Interviewer: What chemical problem does this site pose?

Designer: The target, a DUF4180 domain-containing protein from Planctobacterium marinum, presents a strand flanked by helices and loops, with hydrophobic side chains interspersed among glutamines and charges. A nanobody has to cover the greasy parts while finding partners for the polar ones. All the structures and outcomes here are computed, and none is measured.

Interviewer: The target sequence is: MTDTRDHTQVQGTLRLSLDAIQRILFIEATGPFESDFGEKYHAQILPLRDALKPISWGSLALLKGGESLLNDSIRSFLIASIKDARQLGLKVTALVLEPGSSDEVVQWWHSVYQETGLRYQIFEDRQQALSFLTLNIQP

The starting nanobody, numbered sequentially along its chain, is: QVQLVESGGGLVQPGRSLRLSCAASGYKVRLADWAWYRQAPGKQRELVASIAGNGNTDYADSVKGRFTISRDNGKNTVYLQMNSLKPEDTAVYYCNVPYQTYWGQGTQVTVSS

The predicted pose of the binder on its target:
């Protein structure tokens, strides 16, 4: 008997959830991400944003394995999706990255959020991210 | 908890230089945009310089060409190099992370003969 299953590819995950009382949309995404991730992400997130609009809300994104997001196609989808979310009441987002995330990943996300004009902050600590959102969602 | 400690201020003659430091703890400098503000007596706090997460810098017109903002991610510190200081640069200087509610005590810069 041989253990030859080391060729099995790991697939990424996307989990979305909503706290309607605190008005926070939670996004948990783990790489590797396929080239159609932006399209799949957009389709899954729209109903949750519709449940929150138009009153101010925030998002908390937990991201692992973000290196596979570093391409122009996904960047364009995310910028457009965030701009649309702002029209639906998104006021602020917090991004939680793994502590070992490279400077390239961090700078890529700064570039994305800054192009959208969205108020944002990047963290490595989920609780700091939640505290930031609580202070910044208020009208 | 995030703490910001400004240092490097002092009393200097016009035309001299100072380097201000902003030591951060509880948060990594590389994760945020950073800015230096100053507040002179009887005036409102004004933005002096900013450095974006992607490294781009911006400056108030009154300091452009004389001041340089930078950061050292390894030391978790943001700097403001202030050259050719003038009496009108006299103020308490503060560093800040955008959208944060915490401000340190600041560091006093006094430019006078």
């Amino acid at each position: 008997m041989t253990d030859t299953r080391d060729h099995t590819q790991v697939q990424g995950t996307l989990r979305l959830s909503l706290d309607a009382i605190q008005r926070i949309l939670f996004i948990e995404a783990t790489g590797p991400f396929e080239s159609d991730f932006g399209e799949k992400y957009h389709a899954q997130i729209l109903p949750l944003r519709d449940a929150l609009k138009p009153i101010s809300w925030g998002s908390l994104a937990l991201l692992k394995g973000g290196e596979s997001l570093l391409n122009d196609s996904i960047r364009s989808f995310l910028i457009a999706s965030i701009k649309d979310a702002r029209q639906l009441g998104l006021k602020v987002t917090a991004l939680v990255l793994e502590p070992g995330s490279s400077d390239e990943v961090v700078q890529w996300w700064h570039s994305v959020y800054q192009e959208t004009g969205l108020r944002y902050q990047i963290f490595e600590d989920r609780q700091q991210a939640l505290s930031f959102l609580t202070l910044n969602i208020q009208p | 908890q995030v703490q910001l400690v400004e240092s490097g201020g002092g009393l200097v003659q016009p035309g001299r230089s100072l380097r201000l430091s902003c030591a951060a703890s509880g948060y990594k400098v590389r994760l945020a945009d950073w800015a230096w503000y100053r507040q002179a007596p009887g005036k409102q706090r004004e933005l002096v310089a900013s450095i974006a997460g992607n490294g781009n810098t911006d400056y108030a017109d009154s300091v452009k060409g004389r001041f340089t903002i930078s950061r050292d991610n390894g030391k978790n510190t943001v700097y403001l190099q202030m050259n050719s200081l003038k009496p009108e640069d006299t103020a308490v200087y503060y560093c800040n992370v955008p959208y944060q509610t915490y401000w340190g005590q600041g560091t006093q810069v006094t430019v006078s003969s």

What happens with Tyr27Arg+Arg30Leu+Ala32Val in the binder's CDR1?

Designer: Tyr27 lies against target Phe123 and hydrogen-bonds to the Ile122 backbone. Arg30 bonds to the target's Ser101 backbone and forms salt bridges with Asp103 and Glu124, while Ala32 grazes target His110 and Gln121. The mutant is predicted to diminish binding sharply, and no reliable pose emerges. Losing aromatic packing and salt bridges together could explain that, but no single mutation can be blamed.

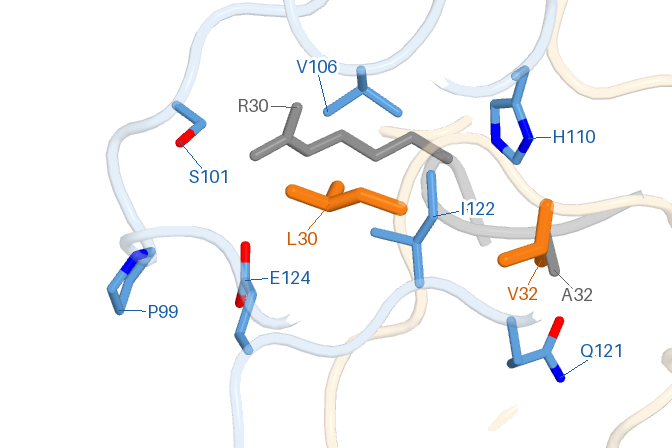
Arg30Leu and Ala32Val laid onto the earlier pose near target Ser101, His110 and Glu124, with old side chains gray, new ones orange and target residues blue. In every panel, a dashed line is a polar contact in that particular model; the description keeps to bonds found in a majority of the models.

Interviewer: And Ala32Gly alone?

Designer: Removing the methyl that grazes target His110 and Gln121 is predicted to boost binding, so this becomes the running best. Gly32 remains just as peripheral. Binder Asn54 now rests against target Gln114, which loses its hydrogen bond to binder Asp33. Glycine may let the loop settle differently.

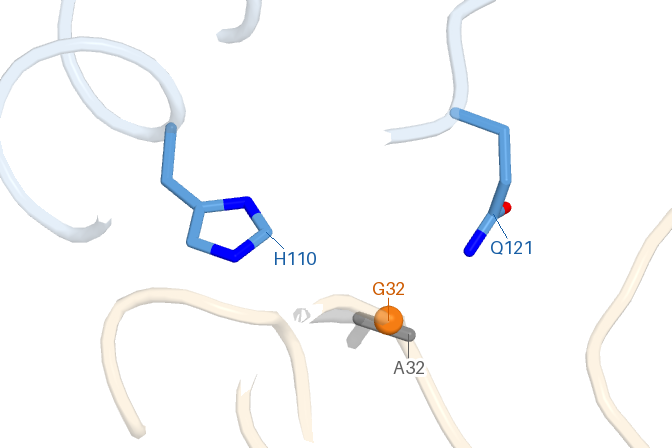
Ala32Gly beside target His110 and Gln121.

Interviewer: What about Asp33Glu+Val97Leu+Thr101Asp?

Designer: Asp33 only skims target Gln114, Tyr120 and Gln121. In CDR3, Val97 hardly reaches target Gln121, and Thr101 leans on target Leu135. The combination is computed to be favorable and is carried forward. Glu33 hydrogen-bonds to Gln114 and Tyr120 and packs against the latter, Leu97 meets Gln121, and Asp101 eases away from Leu135. Longer side chains plausibly close gaps at 33 and 97, though the credit belongs to the group.

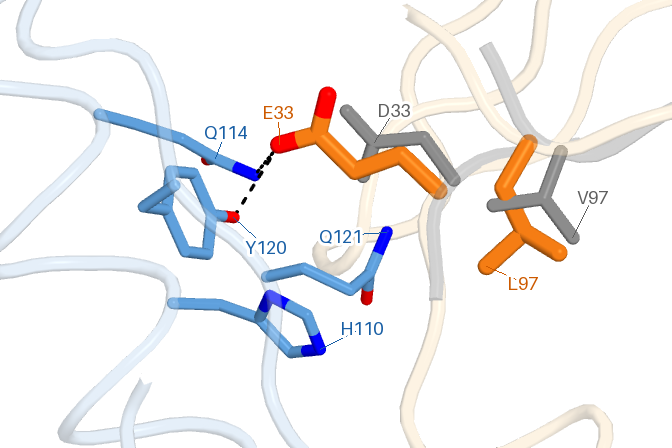
Asp33Glu and Val97Leu with target His110, Gln114, Tyr120 and Gln121.

Interviewer: How does Tyr99Gln fare?

Designer: Tyr99, in CDR3, lies against target Arg119 and bonds to Asn136 through a backbone group. The change is computed to be strongly unfavorable. Gln99 makes only a backbone hydrogen bond with Arg119, and binder Gly53 loses its bond to target Gln107. The disturbance seems to spread beyond the mutated loop.

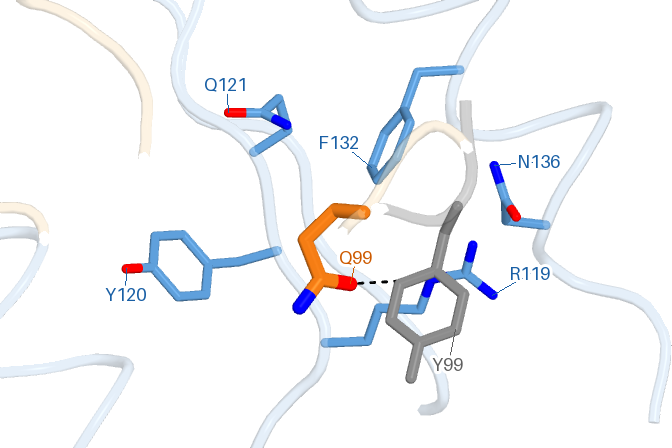
Tyr99Gln near target Arg119, Phe132 and Asn136.

Interviewer: What does Glu33Tyr do?

Designer: It replaces the glutamate bonded to target Gln114 and Tyr120, and the predicted result is greatly diminished binding. Tyr33 has just a backbone bond with target Gln121, which loses its bond to binder Tyr27. In this background, the ring apparently fails to make up for the lost contacts.

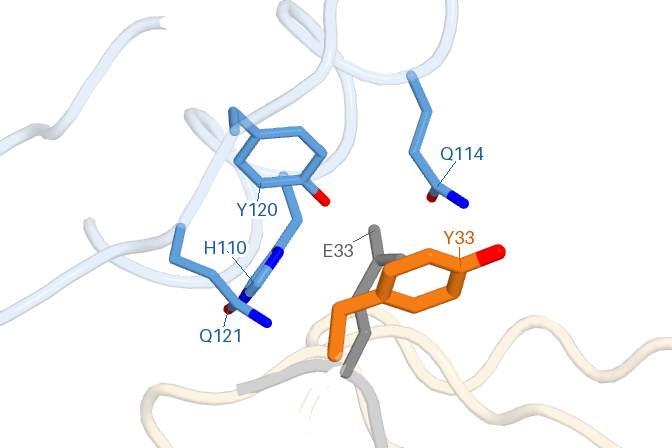
Glu33Tyr among target His110, Gln114, Tyr120 and Gln121.

Interviewer: And Tyr27His?

Designer: In the running best, Tyr27 hydrogen-bonds to target Gln121 and the Ile122 backbone while resting on Phe123. Histidine is computed to be highly unfavorable. It keeps the Gln121 and Phe123 contacts but misses Ile122. Shorter reach or greater polarity beside a hydrophobic patch may be responsible.

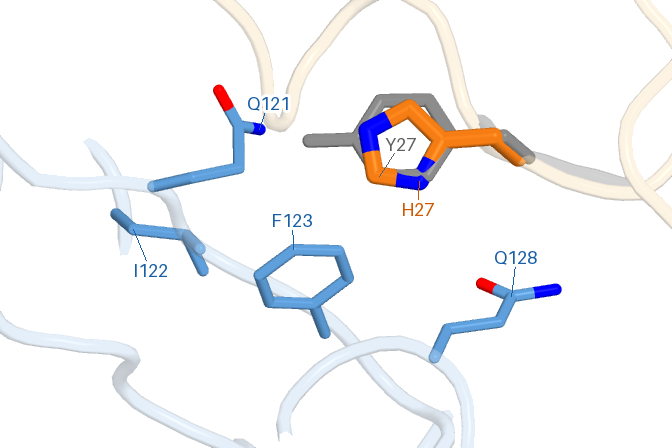
Tyr27His near target Gln121, Ile122 and Phe123.

Interviewer: Over in CDR2, what about Gly53Asp?

Designer: The backbone of Gly53 hydrogen-bonds to target Gln107. Aspartate is predicted to diminish binding severely. It presses against target Gln107 and His110, and the bond disappears. Probably the loop approaches this helix too closely to accommodate a charged side chain.

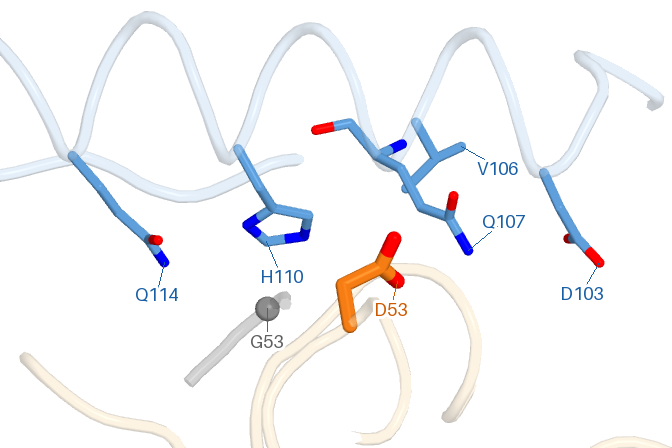
Gly53Asp beside target Gln107 and His110.

Interviewer: How about Leu31Phe+Glu33Asp+Leu97Val?

Designer: Leu31 nestles among target Val106, Ile122, Phe123 and Glu124, with a backbone bond to His110. Glu33 holds target Gln114 and Tyr120, and Leu97 touches Gln121. This mutant is computed to be unfavorable. Phe31 keeps the packing but loses the His110 bond, Asp33 and Val97 fall short of their partners, and binder Arg30 loses its bridge to target Glu124. That fits the idea that reach matters, although phenylalanine's share cannot be separated.

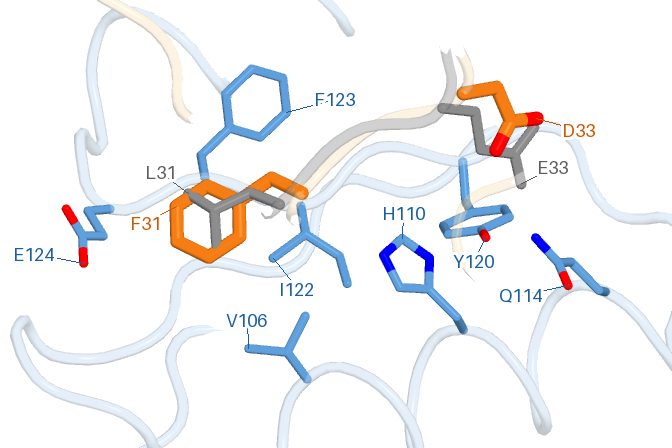
Leu31Phe and Glu33Asp with target Val106, His110, Gln114, Tyr120 and Ile122.

Interviewer: What comes of Gln100Ser?

Designer: Gln100, in CDR3, lies against target Phe132. Serine is predicted to boost binding and joins the running best. It only brushes target Phe132 and Leu135, but binder Tyr99 now packs against Phe132. Target Gln121 gains a backbone bond from binder Pro98 and loses its bond to Tyr27. A smaller residue seems to let its neighbors seat themselves.

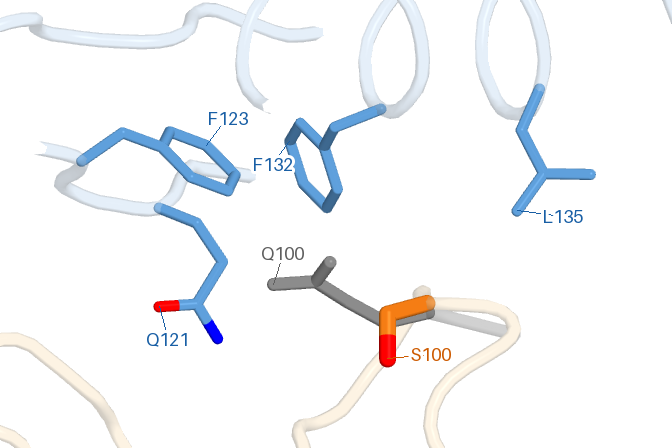
Gln100Ser near target Phe132 and Leu135.

Interviewer: And Asp101Pro?

Designer: Asp101 by now rests on target Leu135. Proline is predicted to diminish binding, although it rests there too. The contacts offer no explanation; proline's restricted backbone is one possibility.

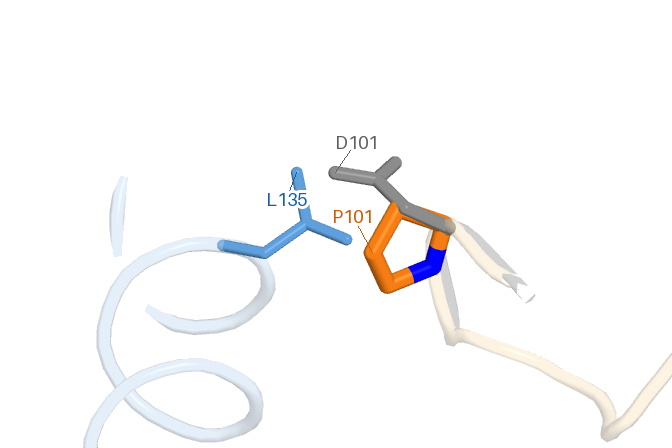
Asp101Pro beside target Leu135.

Interviewer: What about Tyr102Phe?

Designer: Tyr102 sits at the rim, just within reach of target Phe123 and Gln128. Predicted binding is essentially unchanged, so tyrosine stays. Phe102 still grazes Phe123, and the hydroxyl appears to contribute little.

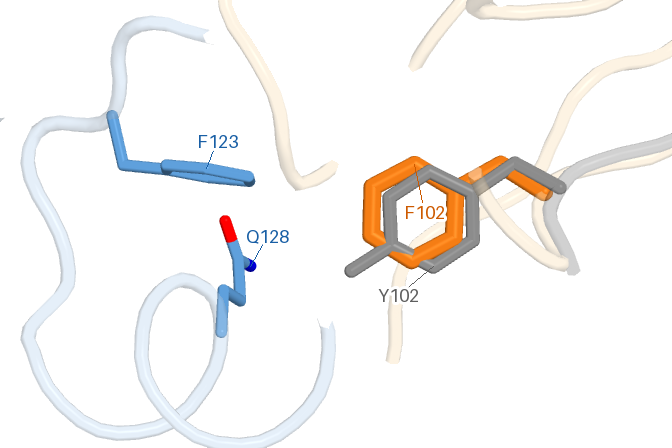
Tyr102Phe near target Phe123 and Gln128.

Interviewer: How does Tyr27Met compare?

Designer: Tyr27 now packs against target Ile122 and Phe123 and bonds to the Ile122 backbone. The swap is computed to be about neutral and is not kept. Met27 only skims target Gln121 and Ile122. Binder Arg30 and Leu31 gain backbone bonds with target His110 and Gln121, respectively, perhaps compensating, while Pro98 loses its bond. So tyrosine's hydrogen bond is dispensable here, and its loss alone may not explain the histidine result.

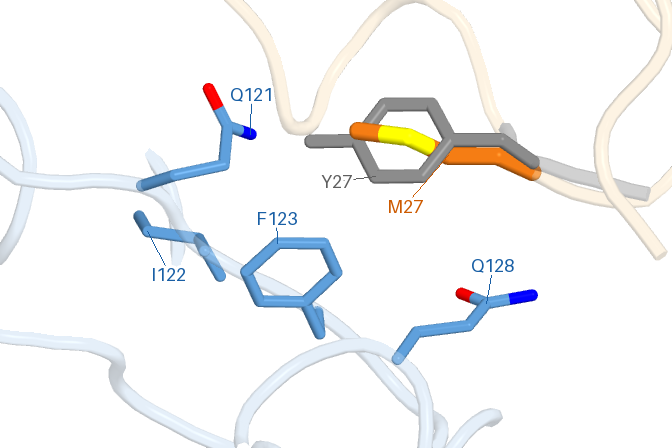
Tyr27Met near target Gln121, Ile122 and Phe123.

Interviewer: And Asp58Asn?

Designer: Asp58, in CDR2, has no lasting contact with the target. Predicted binding stays about level, and the running best stands. Asn58 makes no steady contact either, so this charge is probably too remote to matter.

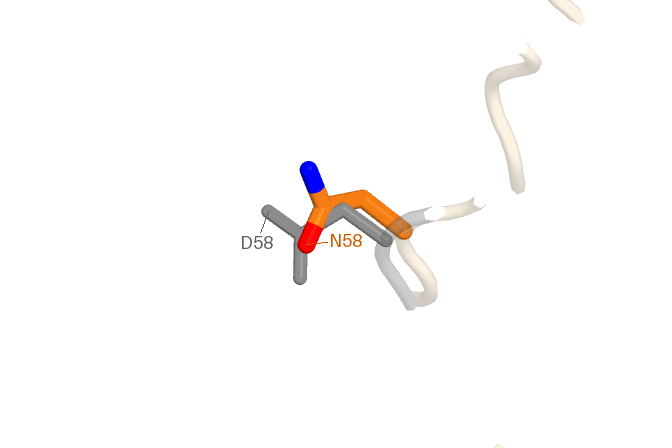
Asp58Asn, with no target residue close enough to draw.

Interviewer: What happens with Leu31Asp?

Designer: Leu31 fills the patch formed by target Val106, Ile122, Phe123 and Glu124. Aspartate is computed to be very unfavorable. It turns to hydrogen-bond with target Gln107 and His110. Binder Lys28 gains other contacts but loses its salt bridge to Glu124, and binder Tyr27 and Glu33 each lose a hydrogen bond. New polar contacts apparently cannot repay the loss of hydrophobic burial.

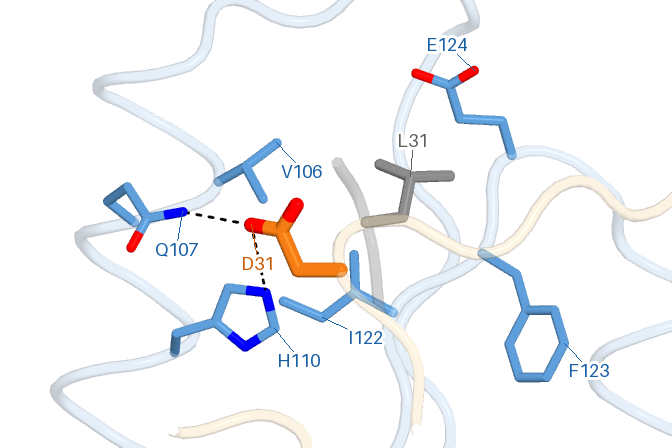
Leu31Asp among target Val106, Gln107, His110, Ile122 and Phe123.

Interviewer: And Tyr99Asn?

Designer: Tyr99 lies against target Arg119 and Phe132, with its backbone bond to Asn136. The computed effect is roughly neutral, and tyrosine is retained. Asn99 preserves all those contacts. Glutamine, tried before Ser100 arrived, disrupted this arrangement, so the loop's placement may matter more than an aromatic ring.

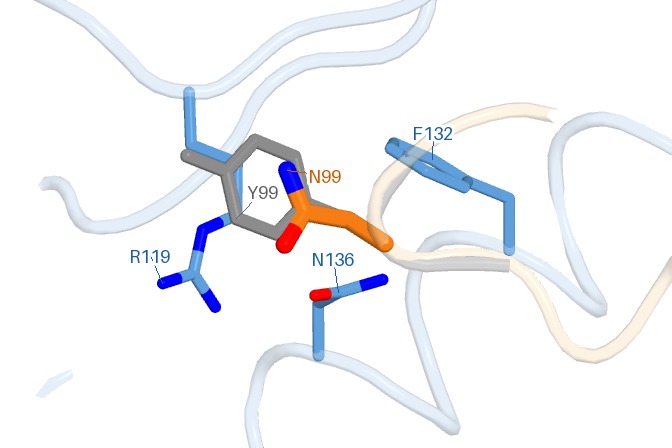
Tyr99Asn with target Arg119, Phe132 and Asn136.

Interviewer: What about Ser100Glu?

Designer: Ser100 lightly touches target Phe132 and Leu135. Glutamate is predicted to diminish binding. It packs against Phe132, as glutamine did, but binder Pro98 loses its bond to target Gln121, and Glu33 lets go of target Tyr120. A long side chain here seems to displace more useful contacts.

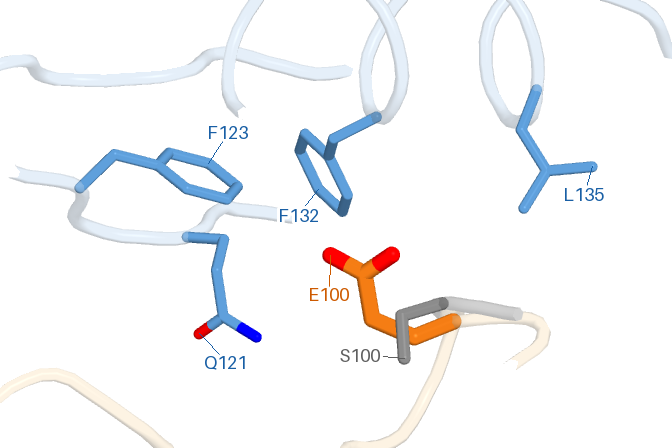
Ser100Glu near target Phe132 and Leu135.

Interviewer: What does Glu33Tyr do with Ser100 in place?

Designer: Glu33 still bonds to target Gln114 and Tyr120. This time predicted binding hardly changes, and glutamate stays. Tyr33 again makes only a backbone bond with target Gln121, while binder Leu31 slips off Val106. The contacts don't explain the milder outcome, but the mutation's cost appears to depend on its background.

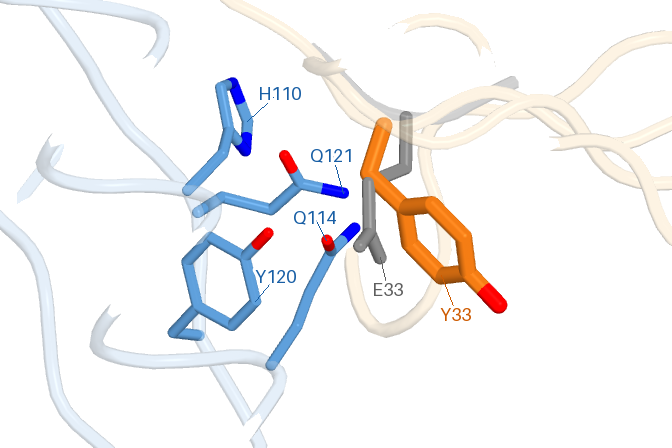
Glu33Tyr in the Ser100 background, with target His110, Gln114, Tyr120 and Gln121.

Interviewer: Which design comes out best overall?

Designer: The one carrying Ala32Gly+Asp33Glu+Val97Leu+Gln100Ser+Thr101Asp. It is predicted to bind far better than the start, with a confidently modelled interface.

Its sequence is: QVQLVESGGGLVQPGRSLRLSCAASGYKVRLGEWAWYRQAPGKQRELVASIAGNGNTDYADSVKGRFTISRDNGKNTVYLQMNSLKPEDTAVYYCNLPYSDYWGQGTQVTVSS

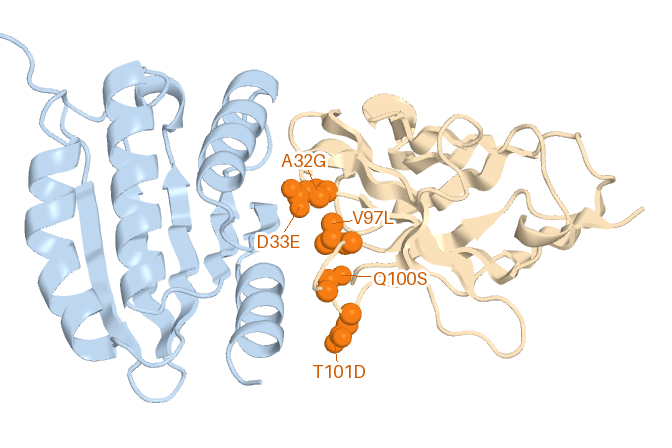
The final complex, with the target pale blue, the binder pale orange and side chains that differ from the start as orange spheres.

Interviewer: So what does this target want from a binder?

Designer: The predictions favor a CDR1 that covers the target's hydrophobic patch, with Leu31 against Val106, Ile122 and Phe123, and Tyr27 alongside, where methionine is tolerated. Binder Lys28 and Arg30 supply positive charge for target Glu124 and Asp103, though neither is tested alone. Binder Glu33 and Leu97, favored as part of a group, have the length to reach target Gln114, Tyr120 and Gln121. Tyrosine or asparagine at binder position 99 can sit against target Arg119 and Phe132.

Elsewhere the predictions favor small residues: glycine at binder positions 32 and 53, and serine at 100. They argue against aspartate at 31 or 53, histidine at 27, glutamine at 99, long side chains at 100 and proline at 101, and make tyrosine at 33 a risk. Conservative changes at 58 and 102 appear to matter little.